Designing a minibinder for a peptidase inhibitor family I36 protein

The target was a peptidase inhibitor family I36 protein from Actinomycetes.

Target sequence: MNGAVSKAAVVLGAAALLSGAGAGTATAAGRPSERPAATDGKAVTAGRAAATHCAYVLDRMRPGETSSRVLRQGCAPSEKEARGAVGAAADTLLLVMYADANYGGLTKSWYGKYGPCDTEGYGIRNLETTFWNINDKISSWSAGHHSCNYVNMWEDAVYQGRHAAWHNYSRVPYVGSAMNDRVSSVNVHYEP

Starting binder: MEYKYKLYRKILNDIPIYRVILITKEGSKYYGTSIFRDEKKELYGVDNRIPEGLAKMYSKWEPITEEEFKELVEKAKKEFPDFKLKL

The predicted pose of the binder on its target:
């Protein structure tokens, strides 16, 4: 055990579990009530309320680097609680990613440990190595700071594959059908 | 002004995809002009400012000649006649 700076991505594959014994019995009957009783008439994603908003604190990139080290990350039932959980009260909000179009749904909020974006900015090498939940796909985003005004998104990790970029947008209500639900890496930087 | 022509290719579900990129440097600023052809046979073009770190990363891709780059661009334009590339 240590301050596993980057080992959090090592998931113990103990989930390789078999089961499937009750074959065929409740096949037809077991599906009508696949979730807990509804709460207060509001649609609730079963079992995900506690981790629906995530926050990430990124280290500064040095010249020549492309990826920011994730210093802290955590999820909570709200954006404010997630920010508190990672201790980002004094850190610069760089970018908020939303699972739904029009700034809706689950969020991932990205904070810069060492201030807003400079010309190299911050790089998110692989969104798949962060905390994901089933609905945590990017459809819209908002900028967190005016100096984080150039946003690049790629379909593949490590800034590869299909690519879209936005310059001087404070927010984008829909990343487009080409990029929707496909973003795996992101760079945000300053370009006057 | 410095120019580098690069190619990235891979196979996704038996469908070849590729990106060709022209990396240029003007003073301390780097730019990438690229065409990406995806697995749906759709063509995307981007011409944007890129940070130095990304420019150096893309500079490690397979080198191609200016002629090969132009040939790939022209092939893409023929396949997608309505495509507008900002070069």
């Amino acid at each position: 055990m240590n301050g596993a700076v980057s080992k959090a991505a090592v998931v113990l594959g103990a989930a390789a579990l078999l089961s499937g014994a009750g074959a065929g019995t409740a096949t037809a009957a077991g599906r009508p009530s696949e979730r807990p009783a509804a709460t207060d008439g509001k649609a609730v994603t079963a079992g995900r309320a506690a981790a629906t908003h995530c926050a990430y604190v990124l280290d500064r990139m040095r010249p020549g680097e492309t990826s920011s080290r994730v210093l802290r990350q955590g999820c909570a039932p709200s954006e404010k609680e997630a920010r508190g959980a990672v201790g980002a009260a004094a850190d610069t909000l760089l970018l908020v990613m939303y699972a739904d179009a029009n700034y809706g749904g689950l969020t991932k909020s990205w904070y810069g440990k060492y201030g807003p974006c400079d010309t190299e900015g911050y790089g998110i090498r692989n969104l798949e190595t962060t905390f994901w939940n089933i609905n945590d796909k990017i459809s819209s985003w908002s900028a967190g700071h005016h100096s984080c005004n150039y946003v690049n998104m790629w379909e593949d990790a490590v800034y590869q594959g299909r690519h879209a970029a936005w310059h001087n947008y404070s927010r984008v209500p829909y990343v487009g059908s080409a990029m929707n639900d496909r973003v795996s890496s992101v760079n945000v930087h300053y370009e006057p | 002004m410095e120019y580098k022509y690069k190619l990235y290719r891979k196979i996704l579900n038996d469908i070849p995809i590729y990106r060709v990129i022209l990396i240029t440097k003007e003073g301390s600023k780097y730019y990438g002009t690229s065409i990406f052809r995806d697995e749906k046979k759709e063509l995307y073009g981007v011409d944007n400012r890129i940070p130095e770190g990304l420019a150096k990363m893309y500079s490690k891709w397979e080198p191609i000649t200016e002629e090969e780059f132009k040939e790939l661009v022209e092939k893409a334009k023929k396949e997608f006649p309505d495509f507008k590339l900002k070069l």

Every structure here, and every gain, loss or tie in binding, was computed rather than measured.

Mutant 1. F36D+V46L+N48I+G53N was predicted to hurt binding. In the starting binder, the first working design, Phe36 lay against target Arg162, Val46 against target His163, and Asn48 hydrogen-bonded to target Asn152. The mutant had no reliable pose, so no single swap could be blamed.

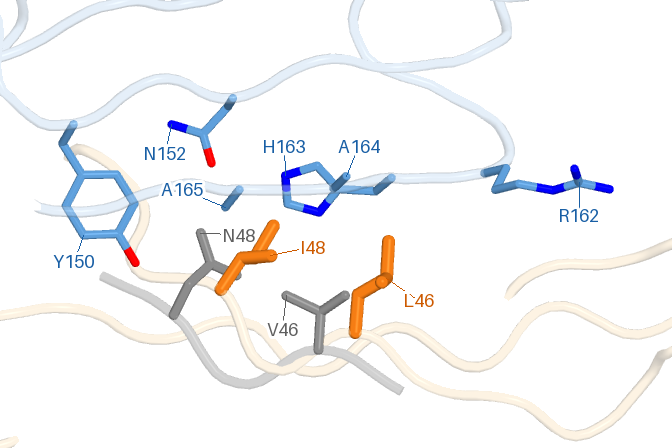
N48I and V46L on the earlier pose near target Tyr150, Asn152 and His163, with old side chains gray, new ones orange and target residues blue. In every panel, a dashed line is a polar contact in that particular model; the discussion ignores those that don't recur across predictions.

Mutant 2. With Y8P+K29F+E39V+R49E in the sequence, predicted affinity was lower. Binder Lys29 and Arg49 had both formed salt bridges with target Glu191. No dependable placement emerged, but replacing one with an acid may have brought repulsion, and proline may have disrupted the first strand.

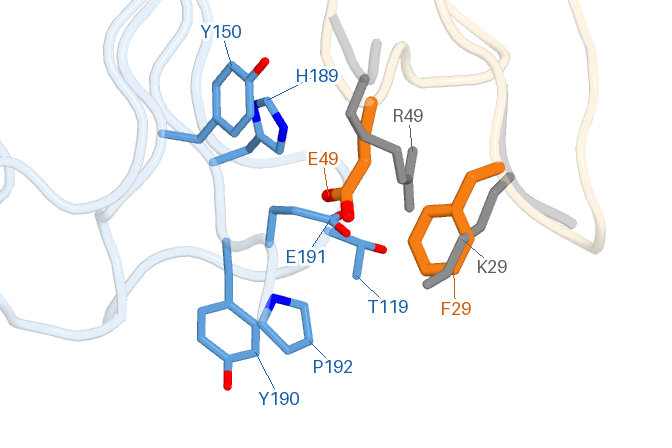
R49E and K29F on the earlier pose near target Tyr150 and Glu191.

Mutant 3. Y8K+L54V lost to the working design in predicted binding. Binder Tyr8 had hydrogen-bonded to target Gln160, while helical Leu54 nestled among target Thr66, Trp154, Tyr159 and Asn187. Shorter valine might underfill that patch, though the mutant's pose was uncertain.

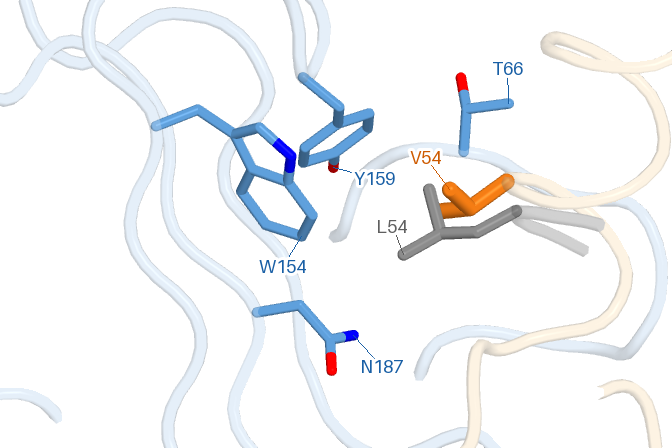
L54V among target Thr66, Trp154, Tyr159 and Asn187.

Mutant 4. For F36A+Y44V, the computed verdict was unfavorable. Both binder rings had rested against target Arg162, whose flat, charged end suits aromatic partners. Losing them plausibly explained why the mutant found no convincing fit.

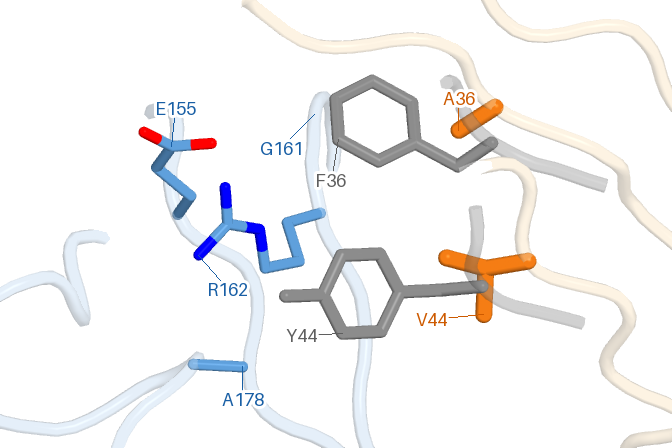
Y44V and F36A on the earlier pose near target Arg162.

Mutant 5. K29A+G53T was a probable impairment in the model, which left its position unresolved. Alanine could not keep binder Lys29's salt bridge to target Glu191. Branched threonine may also have crowded the helix where Gly53's backbone bonded to target Glu120.

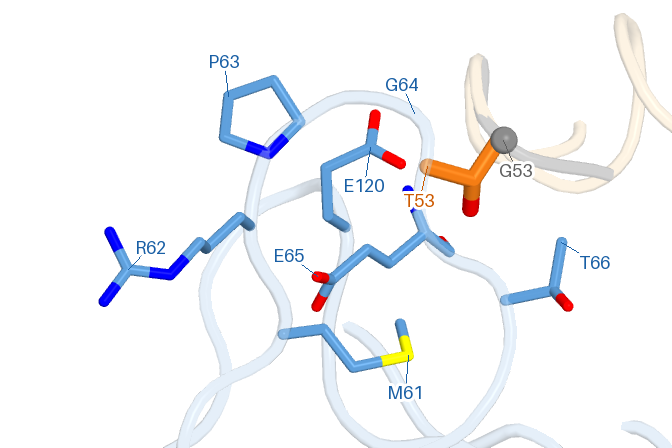
G53T on the earlier pose near target Thr66 and Glu120.

Mutant 6. Predicted binding for R19Y+K29L+N48K+E52D was weaker than for the working design. Binder Lys29 again lost its charge, and lysine replaced Asn48, which had lain against target Tyr150. Without a trustworthy pose, these effects could not be separated from the other two swaps.

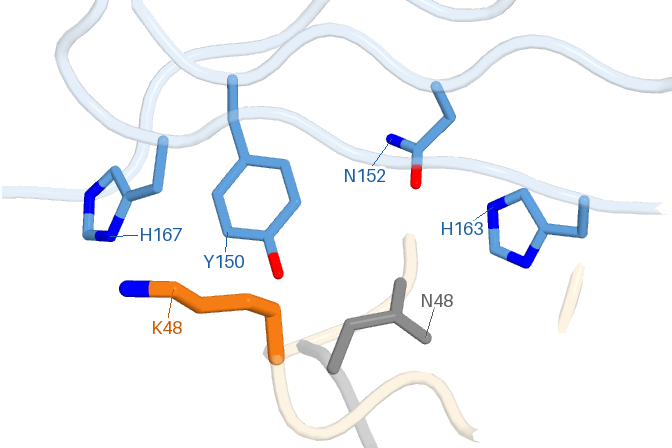
N48K on the earlier pose near target Tyr150, Asn152 and His163.

Mutant 7. D38Y+E39Q+Y44Q+Y58I seemed to hurt modelled binding. It removed the binder acids paired with target Arg162 and Arg182, the Tyr44 ring, and Tyr58's hydrogen bonds to target Trp154 and Tyr159. The mutant could not be placed reliably, and the working design stayed.

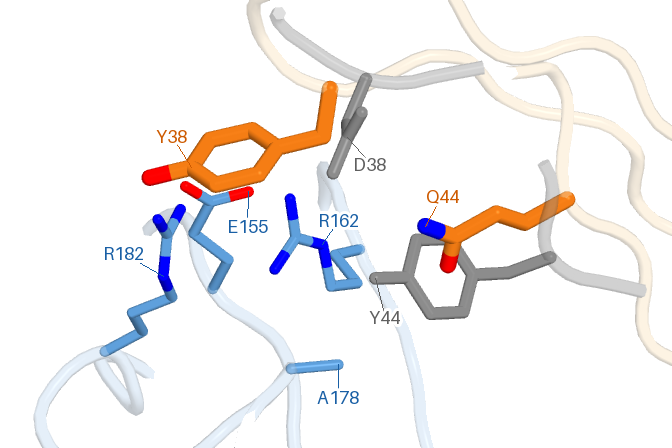
D38Y and Y44Q on the earlier pose near target Arg162 and Arg182.

Mutant 8. Once R19F+E39W was in place, predicted affinity rose. Binder Arg19 had only grazed the target, whereas Phe19 settled on target Gln160 and Gly161, perhaps because glycine leaves room for a flat ring. Trp39 gave up a salt bridge to target Arg182 and made little contact. As the pose moved, binder Asn48 gained a hydrogen bond to target His163 and Tyr58 lost its bond to target Trp154. Both swaps entered the working design.

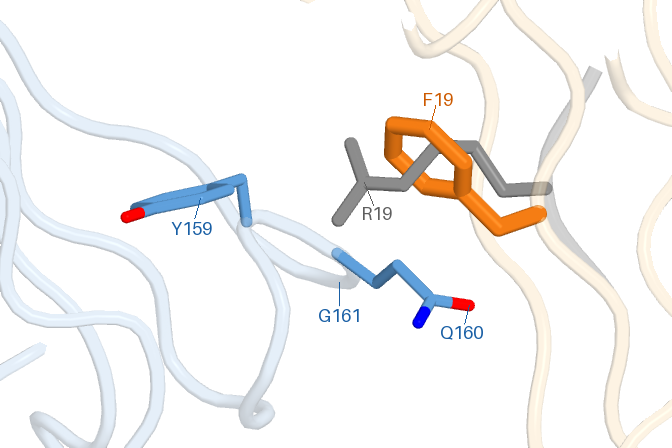
R19F on the new pose beside target Tyr159, Gln160 and Gly161.

Mutant 9. N48F had the predicted advantage over the working design and was kept. Phenylalanine sacrificed the hydrogen bond to target His163 but still lay against it, suggesting that ring-to-ring contact suited this strand position. The binder also shifted, giving Arg49 a backbone hydrogen bond to target Asn152.

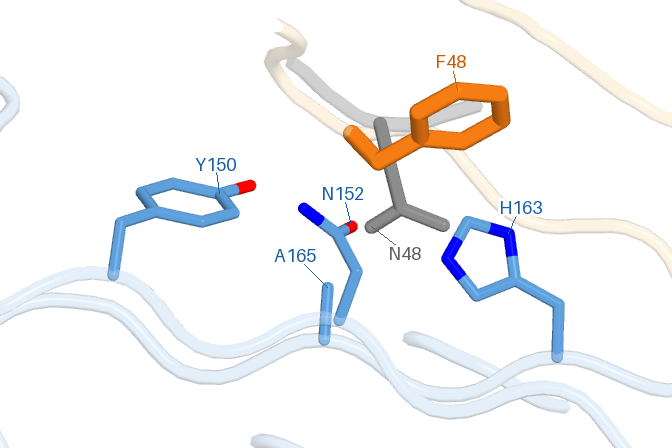
N48F near target Tyr150, Asn152, His163 and Ala165.

Mutant 10. For K84Q, the computed verdict was neutral. The pose moved, but neither side chain in this binder loop touched the target consistently. The swap was not kept.

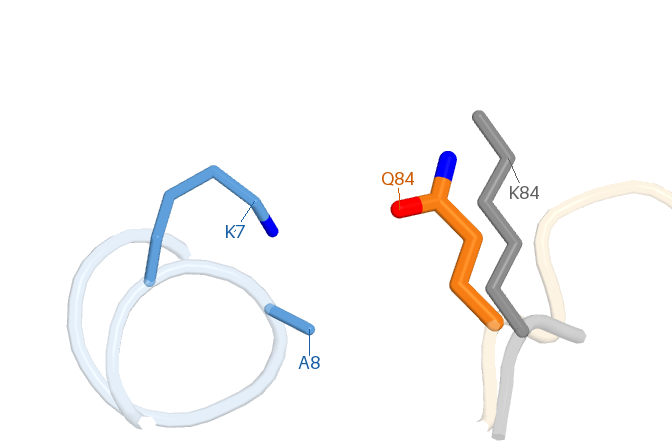
K84Q on the new pose, with target Lys7 and Ala8.

Mutant 11. F19M+Y58A+F80N+K84R was a probable large impairment, with no credible modelled pose. It removed the binder's ring over target Gln160 and Gly161 and Tyr58's hydrogen bond to the backbone of target Tyr159. Those losses were the likelier causes, since binder positions 80 and 84 had no regular target partners, though Phe80 might have supported the fold.

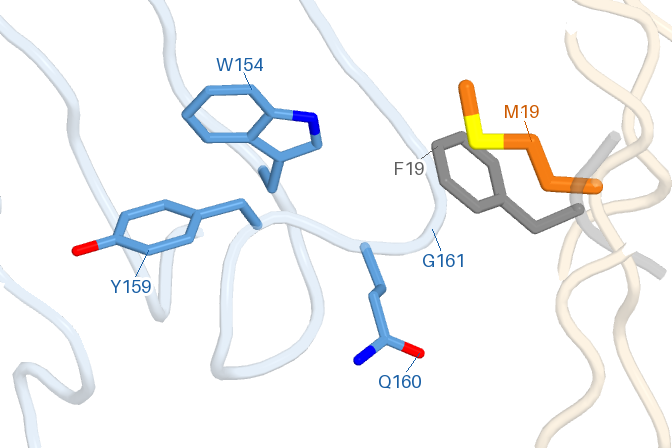
F19M on the earlier pose near target Gln160 and Gly161.

Mutant 12. Predicted binding for F36Y+F48R+R49E+F80Y was far below the working design's, and the pose was undetermined. The binder lost its Phe48 ring against target His163, and an acid again replaced Arg49 beside target Glu191. Either could have been costly.

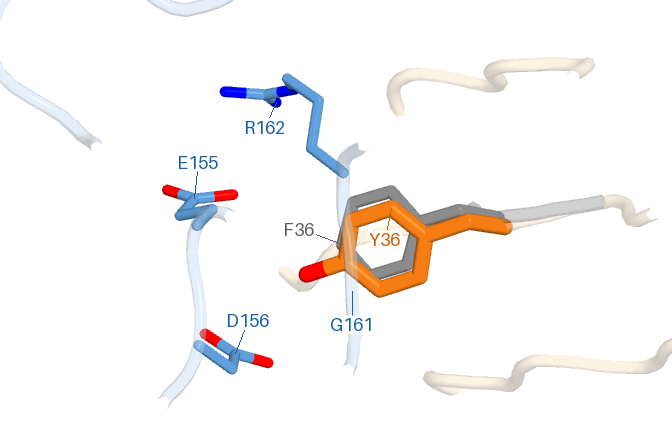
F36Y on the earlier pose near target Asp156, Gly161 and Arg162.

Mutant 13. D47E seemed to do little to predicted binding and was dropped. Although the pose shifted, neither acid at this binder strand position made lasting contact with the target.

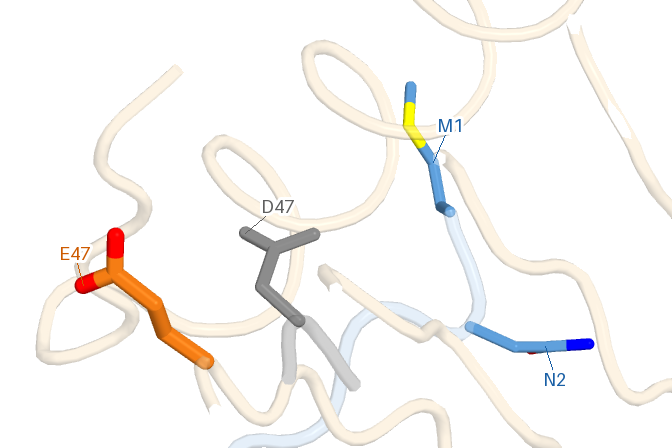
D47E, with target Met1 and Asn2.

Mutant 14. With F36Y+V46S, expected affinity was higher, and both swaps were carried forward. Binder Tyr36 kept the ring's contacts with target Gly161 and Arg162 and added a hydrogen bond to target Asp156. Ser46 stayed against target His163 and hydrogen-bonded to it, which valine could not do. In the adjusted pose, binder Phe48 also reached target Trp154. F36Y had appeared in mutant 12 too, so that loss probably came from its companions.

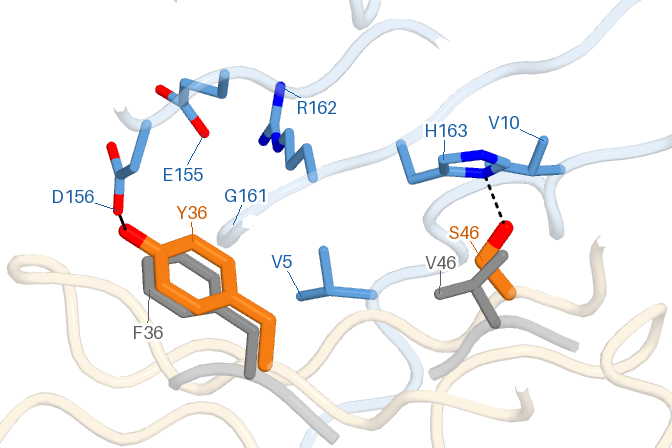
F36Y and V46S near target Asp156, Gly161, Arg162 and His163.

Mutant 15. I17R+K29R+R49A+G53S beat the working design in predicted binding and replaced it. Binder Arg17 formed a salt bridge with target Asp156 where isoleucine had made no regular contact, while Tyr36 lost its bond there as the pose shifted. Lys29 had by then only brushed target Glu191, but Arg29 paired with it and lay against target Thr119 and Pro192. Ala49 surrendered its own salt bridge yet kept its backbone bonds to target Tyr150 and Asn152, so Arg29 apparently took over the charge pairing. Ser53 added a side-chain hydrogen bond to target Glu120. No swap could be credited alone.

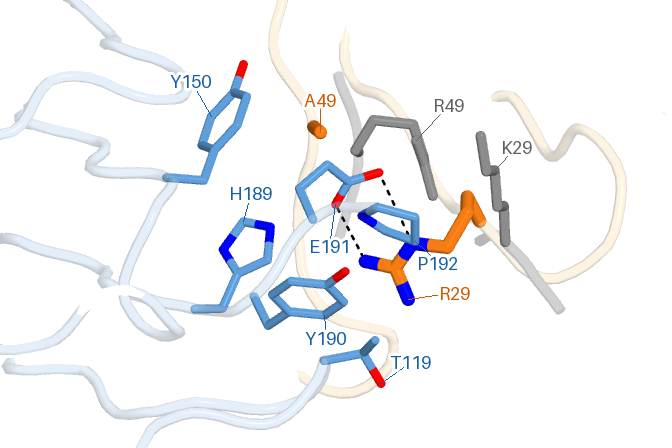
R49A and K29R near target Thr119, Tyr150, Glu191 and Pro192.

The best design overall was mutant 15, carrying I17R+R19F+K29R+Y36-bearing F36Y+E39W+V46S+N48F+R49A+G53S. It had a confidently modelled interface and was predicted to bind far better than the start.

Final binder: MEYKYKLYRKILNDIPRYFVILITKEGSRYYGTSIYRDWKKELYGSDFAIPESLAKMYSKWEPITEEEFKELVEKAKKEFPDFKLKL

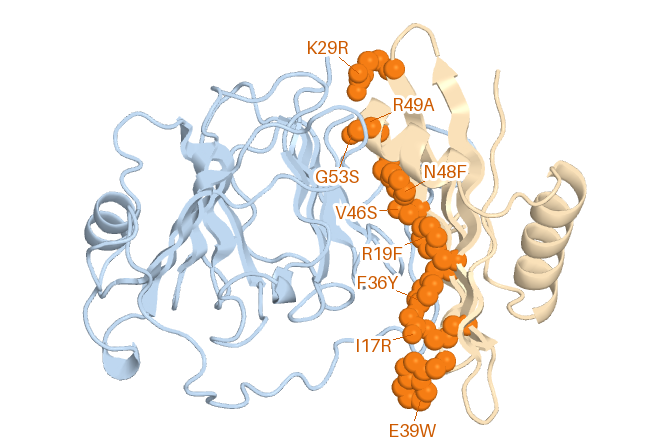
The final complex, with the target pale blue, the binder pale orange and side chains changed from the start as orange spheres.

The predictions favored aromatic rings along the target's Gln160 to His163 stretch: binder Phe19, Tyr36, Tyr44, Trp61 and Phe48, the last supported by a single swap. They favored arginines at binder positions 17 and 29, facing target Asp156 and Glu191, and small hydroxyl side chains at 46 and 53, facing target His163 and Glu120. Binder position 49 bonded through its backbone and accepted alanine when Arg29 was present. Binder Leu54, Met57 and Tyr58 stayed in place around target Tyr159.

The predictions disfavored mutants with an acid at binder position 49, no positive charge at 29, a positive charge at 48, anything larger than serine at 53, or lost rings at 36, 44 and 58. All of these came bundled with other swaps, so each warning remained an inference.